The target is a DUF4352 domain-containing protein from Mycobacteriaceae: MRRWVVALGVLAVSLVSCSAEPTENTAADSSPAPRQTPASRPAAHIGQTLDLMRIGGQQIAVTLMEVIAPATVPNGWGAAGKTYLATKLRIENAGTTTIVGNSNSDVSVVGSDDQNYAADFATVTECQDFGYGWFLIPAGSSNTGCVVFALPTGVTAAKVRYSPSSGISDDIGEWLNP

The starting design is a 65-residue minibinder: NYKEQKIKRMMIMLSGFYILLMMKVEKYINGGKKDEDLKEVIITYLEFQSMIRKSKKKIKELEKQ

The binder's first helix lies against the target's aromatic Trp77, Phe121, Tyr132 and Trp134. Its second helix meets target Ile55 and a more polar patch formed by Ser105, Ser165, Ser166 and Asp120. Much of this site consists of loops.

All structures here are modeled, so read every effect on binding as a prediction, not a measurement. Each variant makes one replacement in the baseline, the best design up to that point.

## Asp35 to Phe

Predicted binding is about the same after this replacement. Position 35, in the binder's second helix, makes no lasting contact with the target as either residue. The pose shifts, but the ring finds no partner, and the baseline keeps Asp35.

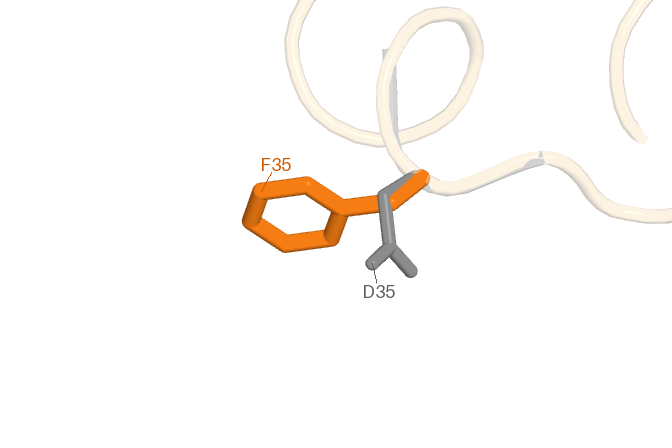
Asp35 to Phe, with the old side chain in gray and the new in orange; target residues, blue in close-ups, are too distant to appear. Here and below, any dashes link polar atoms that lie close in one sampled model; the text follows the consensus of the predictions, so the two can differ.

## Gln65 to Glu

The predicted outlook for Gln65 to Glu is positive, and it enters the baseline. At the binder's C-terminus, glutamine only grazes target Ala79, while glutamate also brushes target Lys82. Attraction between opposite charges may help, though the pose also shifts, moving binder Tyr2 from target Val73 to Ala79.

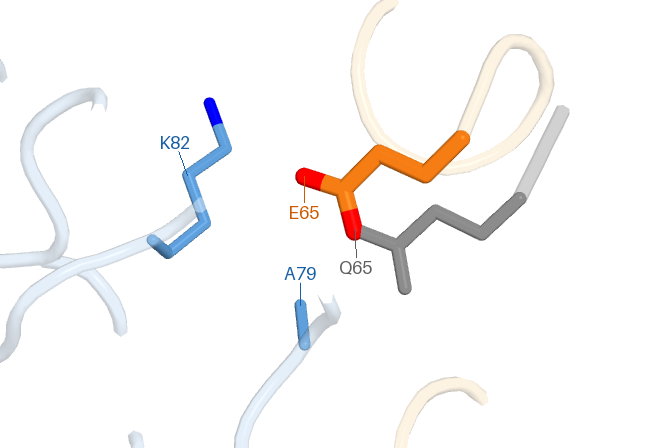
Gln65 to Glu, with target Ala79 and Lys82.

## Phe17 to Gln

Phe17 to Gln is modeled as raising affinity and is carried forward. In the first helix, phenylalanine rests against target Asn102 and Trp134, whereas glutamine keeps only Trp134. An amide may suit this partly polar spot better. The shifted pose also takes binder Glu47 away from the like charge of target Asp106, possibly easing repulsion, although its hydrogen bond to target Ser166 is lost.

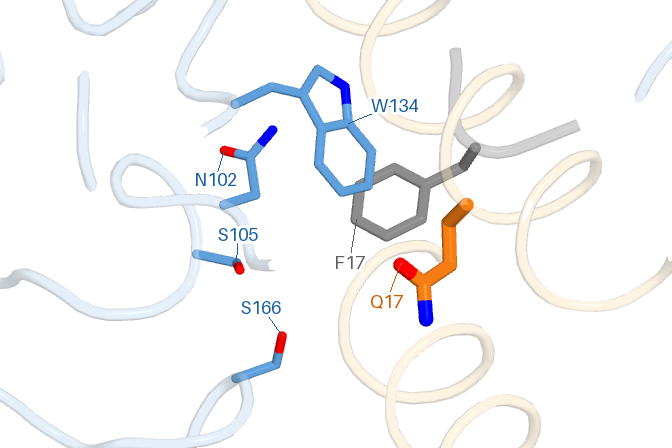
Phe17 to Gln, with target Asn102, Ser105, Trp134 and Ser166.

## Lys6 to Gly

This variant is predicted to engage the target far less strongly than the baseline does. Binder Lys6, in the first helix, forms a salt bridge with target Asp120, hydrogen-bonds to Tyr84 and lies against Phe121. Glycine leaves only a faint touch on that ring and may also loosen the helix. Lys6 stays.

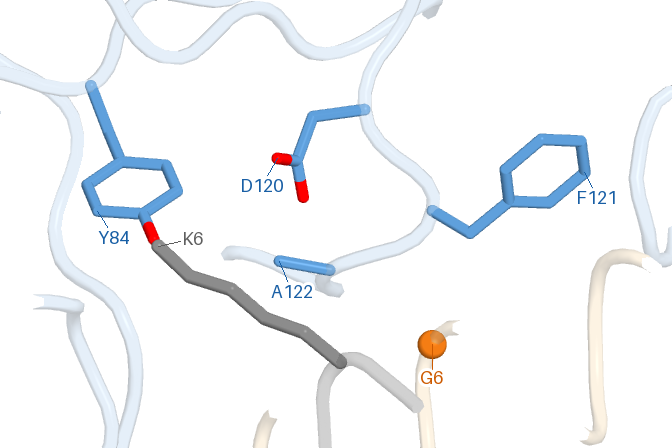
Lys6 to Gly, with target Tyr84, Asp120, Phe121 and Ala122.

## Arg9 to Gly

Computed binding improves after Arg9 to Gly, giving a new baseline. In the first helix, arginine lies against target Phe121 and Tyr132, hydrogen-bonds to the Phe121 backbone and pairs with Asp129. Glycine merely skims the two rings.

As the pose shifts, binder Glu47 regains its hydrogen bond to target Ser166, but binder Lys6 and Lys58 lose contact with target Phe121 and Asp120, respectively. With so much given up, the contacts do not explain the gain.

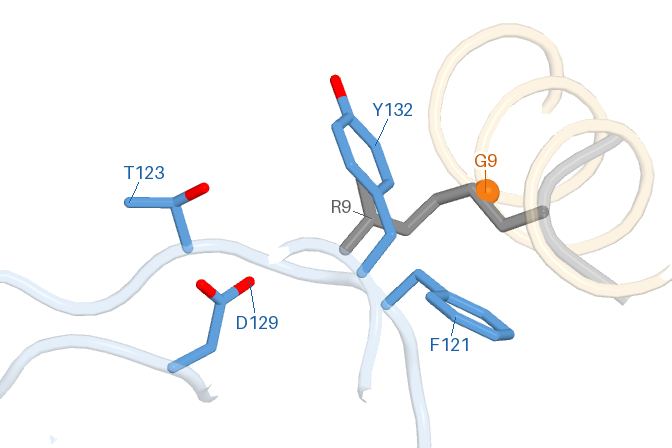
Arg9 to Gly, with target Phe121, Thr123, Asp129 and Tyr132.

## Ile43 to Asn

The modeled outlook here is strongly negative, so Ile43 remains. This second-helix isoleucine sits against target Ile55, while asparagine holds no stable contact and the binder adopts a different pose. The hydrophobic pairing probably helps position the helix, a job for which a polar amide is poorly suited.

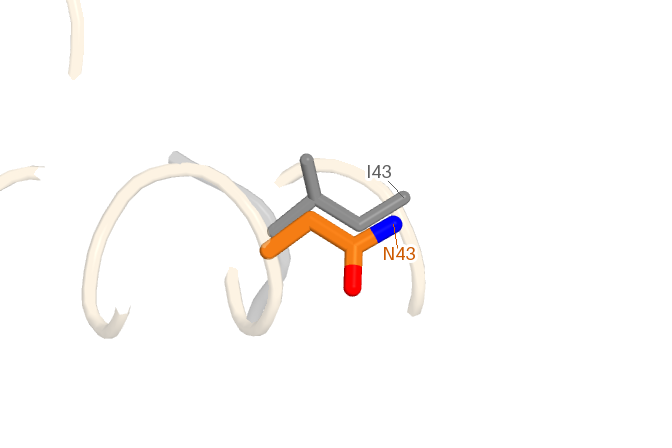
Ile43 to Asn, with the old binder laid onto the new pose and no target residue near enough to draw.

## Gln5 to His

Gln5 to His is expected to be roughly neutral for affinity, and the baseline stands. Both side chains lean on target Trp77 from early in the first helix. Each ends in a flat polar group, which may make them interchangeable against that ring.

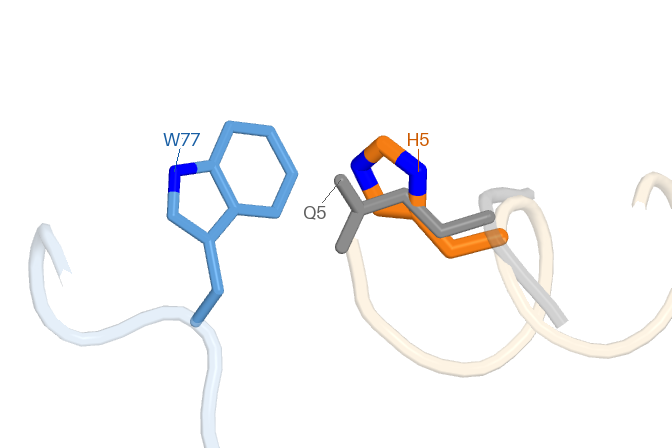
Gln5 to His, with target Trp77.

## Gly9 to Leu

In the model, this variant binds less strongly than the baseline, which keeps Gly9. Leucine fills out the contact with target Phe121 and Tyr132, and binder Lys6 and Lys58 recover their lost partners. However, the salt bridge that binder Glu65 now makes with target Lys82 breaks. Since both arginine and leucine trail glycine, bulk here may hinder how the rest of the binder settles.

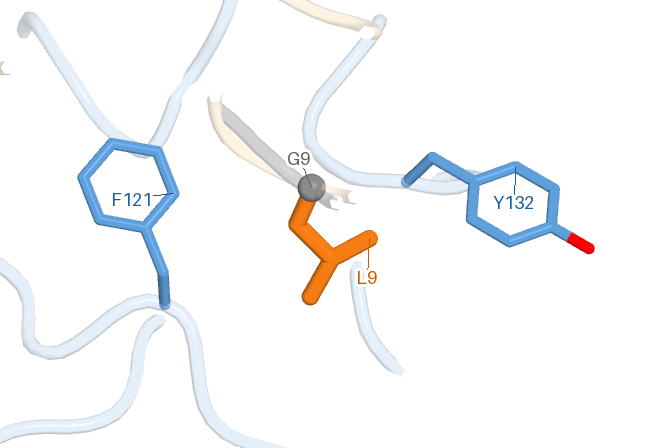
Gly9 to Leu, with target Phe121 and Tyr132.

## Gly16 to Lys

Predicted binding falls sharply after Gly16 to Lys, and the replacement is dropped. Glycine, in the first helix, only brushes target Trp134, while lysine presses against it. The added contact may amount to crowding, with a long, charged side chain where the helix passes close to the ring.

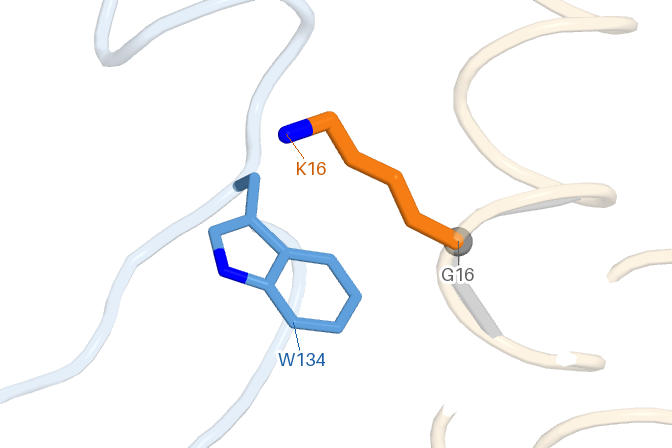
Gly16 to Lys, with target Trp134.

## Lys8 to Glu

The computed outlook for this charge reversal in the first helix is negative, so Lys8 stays. Lysine lightly touches target Tyr132, and glutamate instead grazes target Trp4. Neither contact explains much. The cost may come from the shifted pose, in which binder Glu47 loses its hydrogen bond to target Ser166.

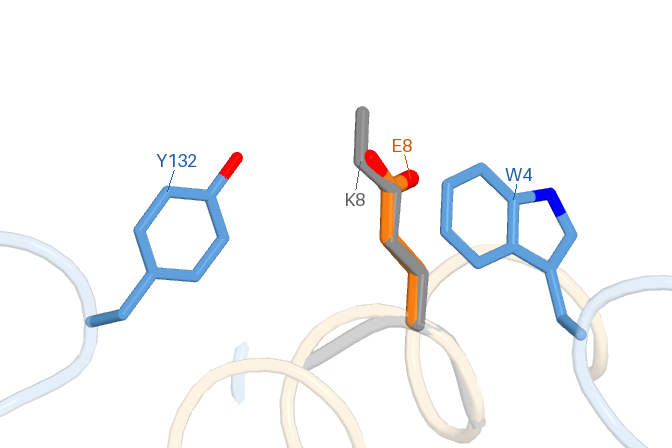
Lys8 to Glu, with target Trp4 and Tyr132.

## Tyr28 to Val

Tyr28 to Val makes little difference to predicted affinity and is not adopted. Neither residue keeps a contact with the target from this first-helix position, which may be why the smaller side chain is tolerated despite a shift in pose.

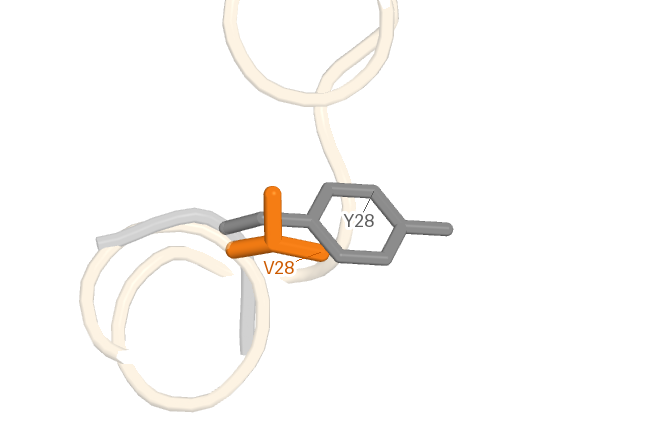
Tyr28 to Val, with no target residue within drawing range.

## Tyr2 to Gln

This variant is expected to hold the target about as strongly as the baseline, which keeps Tyr2. In the binder's opening loop, tyrosine rests on target Ala79, and glutamine reaches Trp77 as well. The shifted pose brings binder Leu20 against target Trp134 and binder Leu46 against target Ile168. Binder Lys58 gains a salt bridge to target Asp120 while binder Glu65 loses its own to target Lys82, so the effects may cancel.

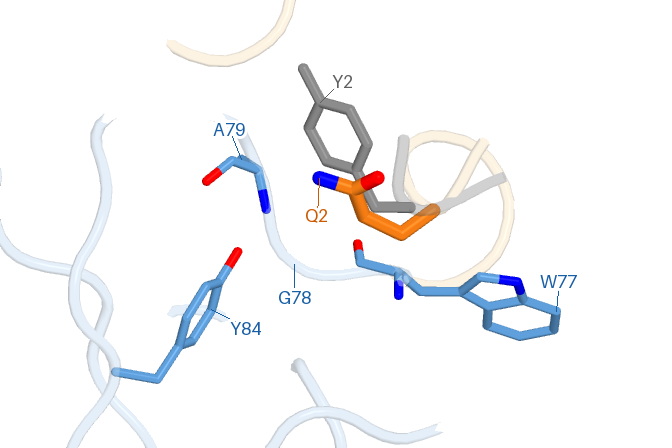
Tyr2 to Gln, with target Trp77, Gly78, Ala79 and Tyr84.

## Gln5 to Pro

Modeled binding improves after Gln5 to Pro, which joins the baseline. Glutamine's contact with target Trp77 gives way to a light touch on Phe121, and binder Lys58 regains its salt bridge to target Asp120. That bridge also returned in variants that did not improve, so it is an incomplete explanation. Proline is often tolerated near the start of a helix, and its rigidity may favor the shifted pose.

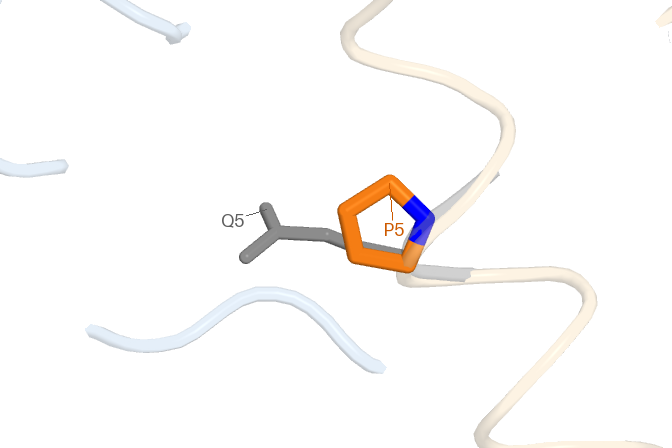
Gln5 to Pro, with the old binder overlaid on the new pose and no target residue close enough to show.

## Lys6 to Gly, beside Pro5

The predicted outlook for Lys6 to Gly is negative on this baseline too, though less severely. Again the links to target Tyr84 and Asp120 vanish, and the Phe121 contact dwindles. Binder Glu65 also loses its salt bridge to target Lys82. Lys6 is retained, and the repeated result suggests that its reach and charge matter.

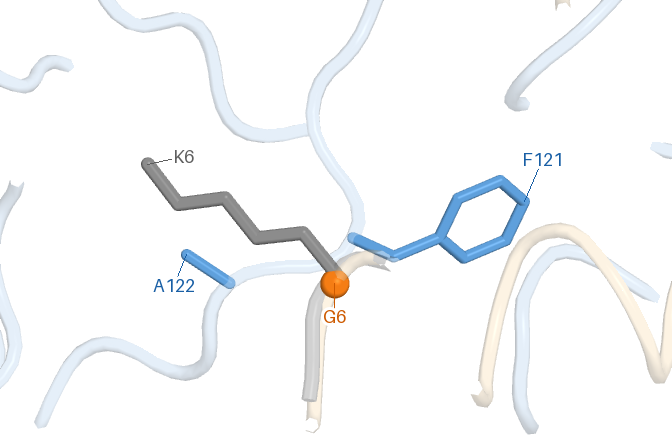
Lys6 to Gly, with target Phe121 and Ala122.

## Met22 to Gln

Met22 to Gln is computed to be about neutral for affinity, leaving the baseline unchanged. Methionine, in the first helix, has no regular partner on the target. Glutamine meets target Trp4 in a shifted pose, but this contact outside the main site appears to add little.

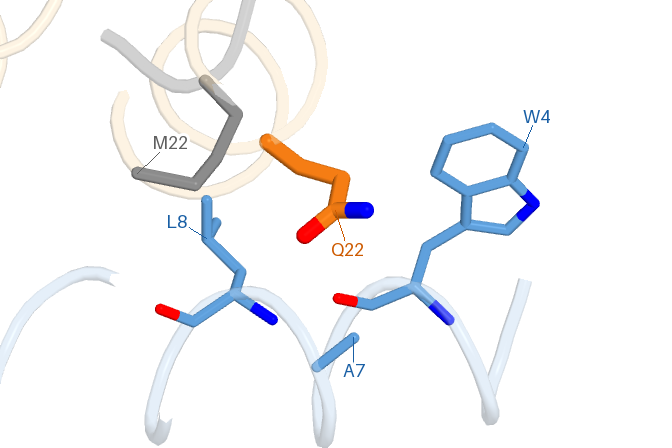
Met22 to Gln, with target Trp4, Ala7 and Leu8.

## Tyr45 to His

This variant is predicted to engage the target about as well as the baseline does. The pose shifts, but neither ring makes a persistent target contact from this spot in the second helix, consistent with a minor role in binding. Tyr45 stays.

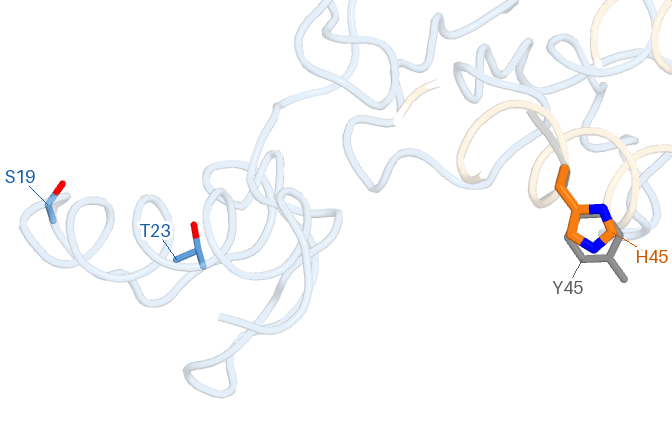
Tyr45 to His, with target Ser19 and Thr23.

## Gly16 to Ile

Expected binding is greatly reduced after Gly16 to Ile, so glycine remains, just touching target Trp134. The variant cannot be placed reliably on the target, leaving its contacts unknown. Still, with charged lysine and hydrophobic isoleucine both faring badly, lack of room is a plausible common cause.

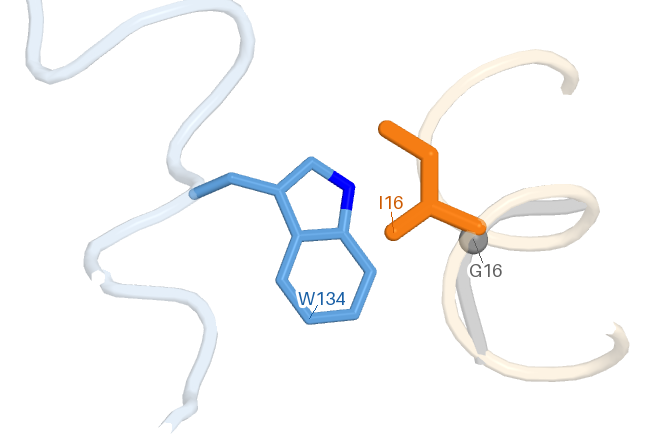
Gly16 to Ile, with the variant laid onto the earlier pose beside target Trp134.

## Met51 to Val

The computed outlook for Met51 to Val is strongly negative, and Met51 is kept. From the second helix, methionine fits against target Ser105, whereas valine only skims Ser105 and Ser166 in a shifted pose. The short, branched side chain probably lacks the reach, and valine is also less at home in helices.

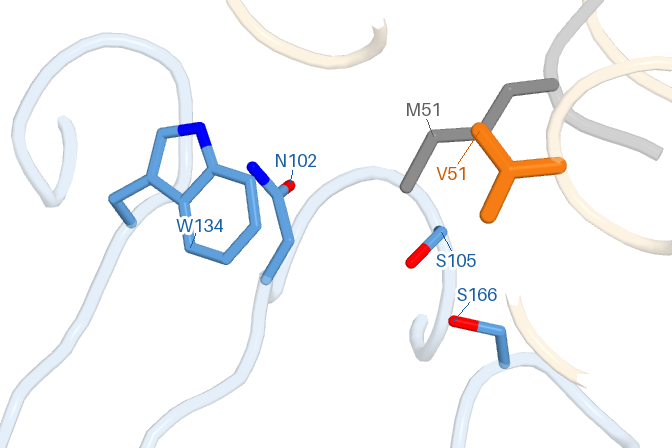
Met51 to Val, with target Asn102, Ser105, Trp134 and Ser166.

## The resulting design

The best design carries Gln5 to Pro, Arg9 to Gly, Phe17 to Gln and Gln65 to Glu. Its predicted binding is far better than that of the starting design, and its interface is modeled with confidence.

Its sequence is: NYKEPKIKGMMIMLSGQYILLMMKVEKYINGGKKDEDLKEVIITYLEFQSMIRKSKKKIKELEKE

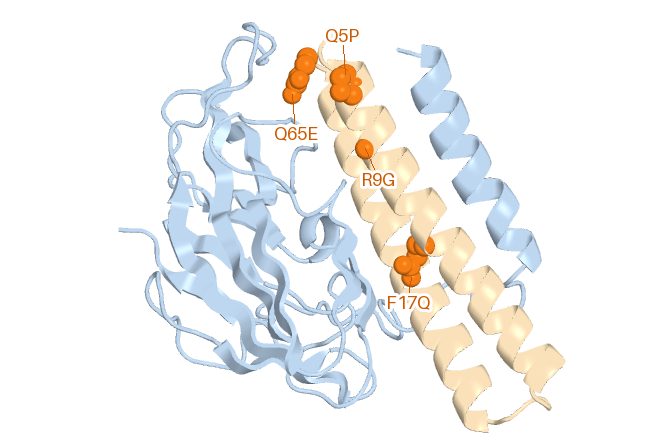
The final complex, with the target in pale blue, the binder in pale orange and side chains that differ from the start as orange spheres.

## What this target wants

The predictions favor three binder anchors: a long, positive Lys6 for target Asp120, Tyr84 and Phe121; a hydrophobic Ile43 for target Ile55; and a long, flexible Met51 for target Ser105.

Around them, binder Met10, Ile12, Met13 and Leu20 cover the target's aromatic rings, and binder Leu46 meets target Ile168. Binder Glu47, Ser50 and Lys54 hydrogen-bond to target Ser166, while binder Lys58 pairs with target Asp120. These positions are not varied, so their importance is inferred from the structure alone.

The predictions also prefer glycine at binder positions 9 and 16, proline at 5, glutamine over phenylalanine at 17, and a terminal glutamate near target Lys82. Positions 2, 22, 28, 35 and 45 tolerate the replacements tried. The models argue against shortening Lys6 or Met51, making Ile43 polar, reversing the charge of Lys8, or adding bulk at either glycine, even when that bulk creates more contact with the target.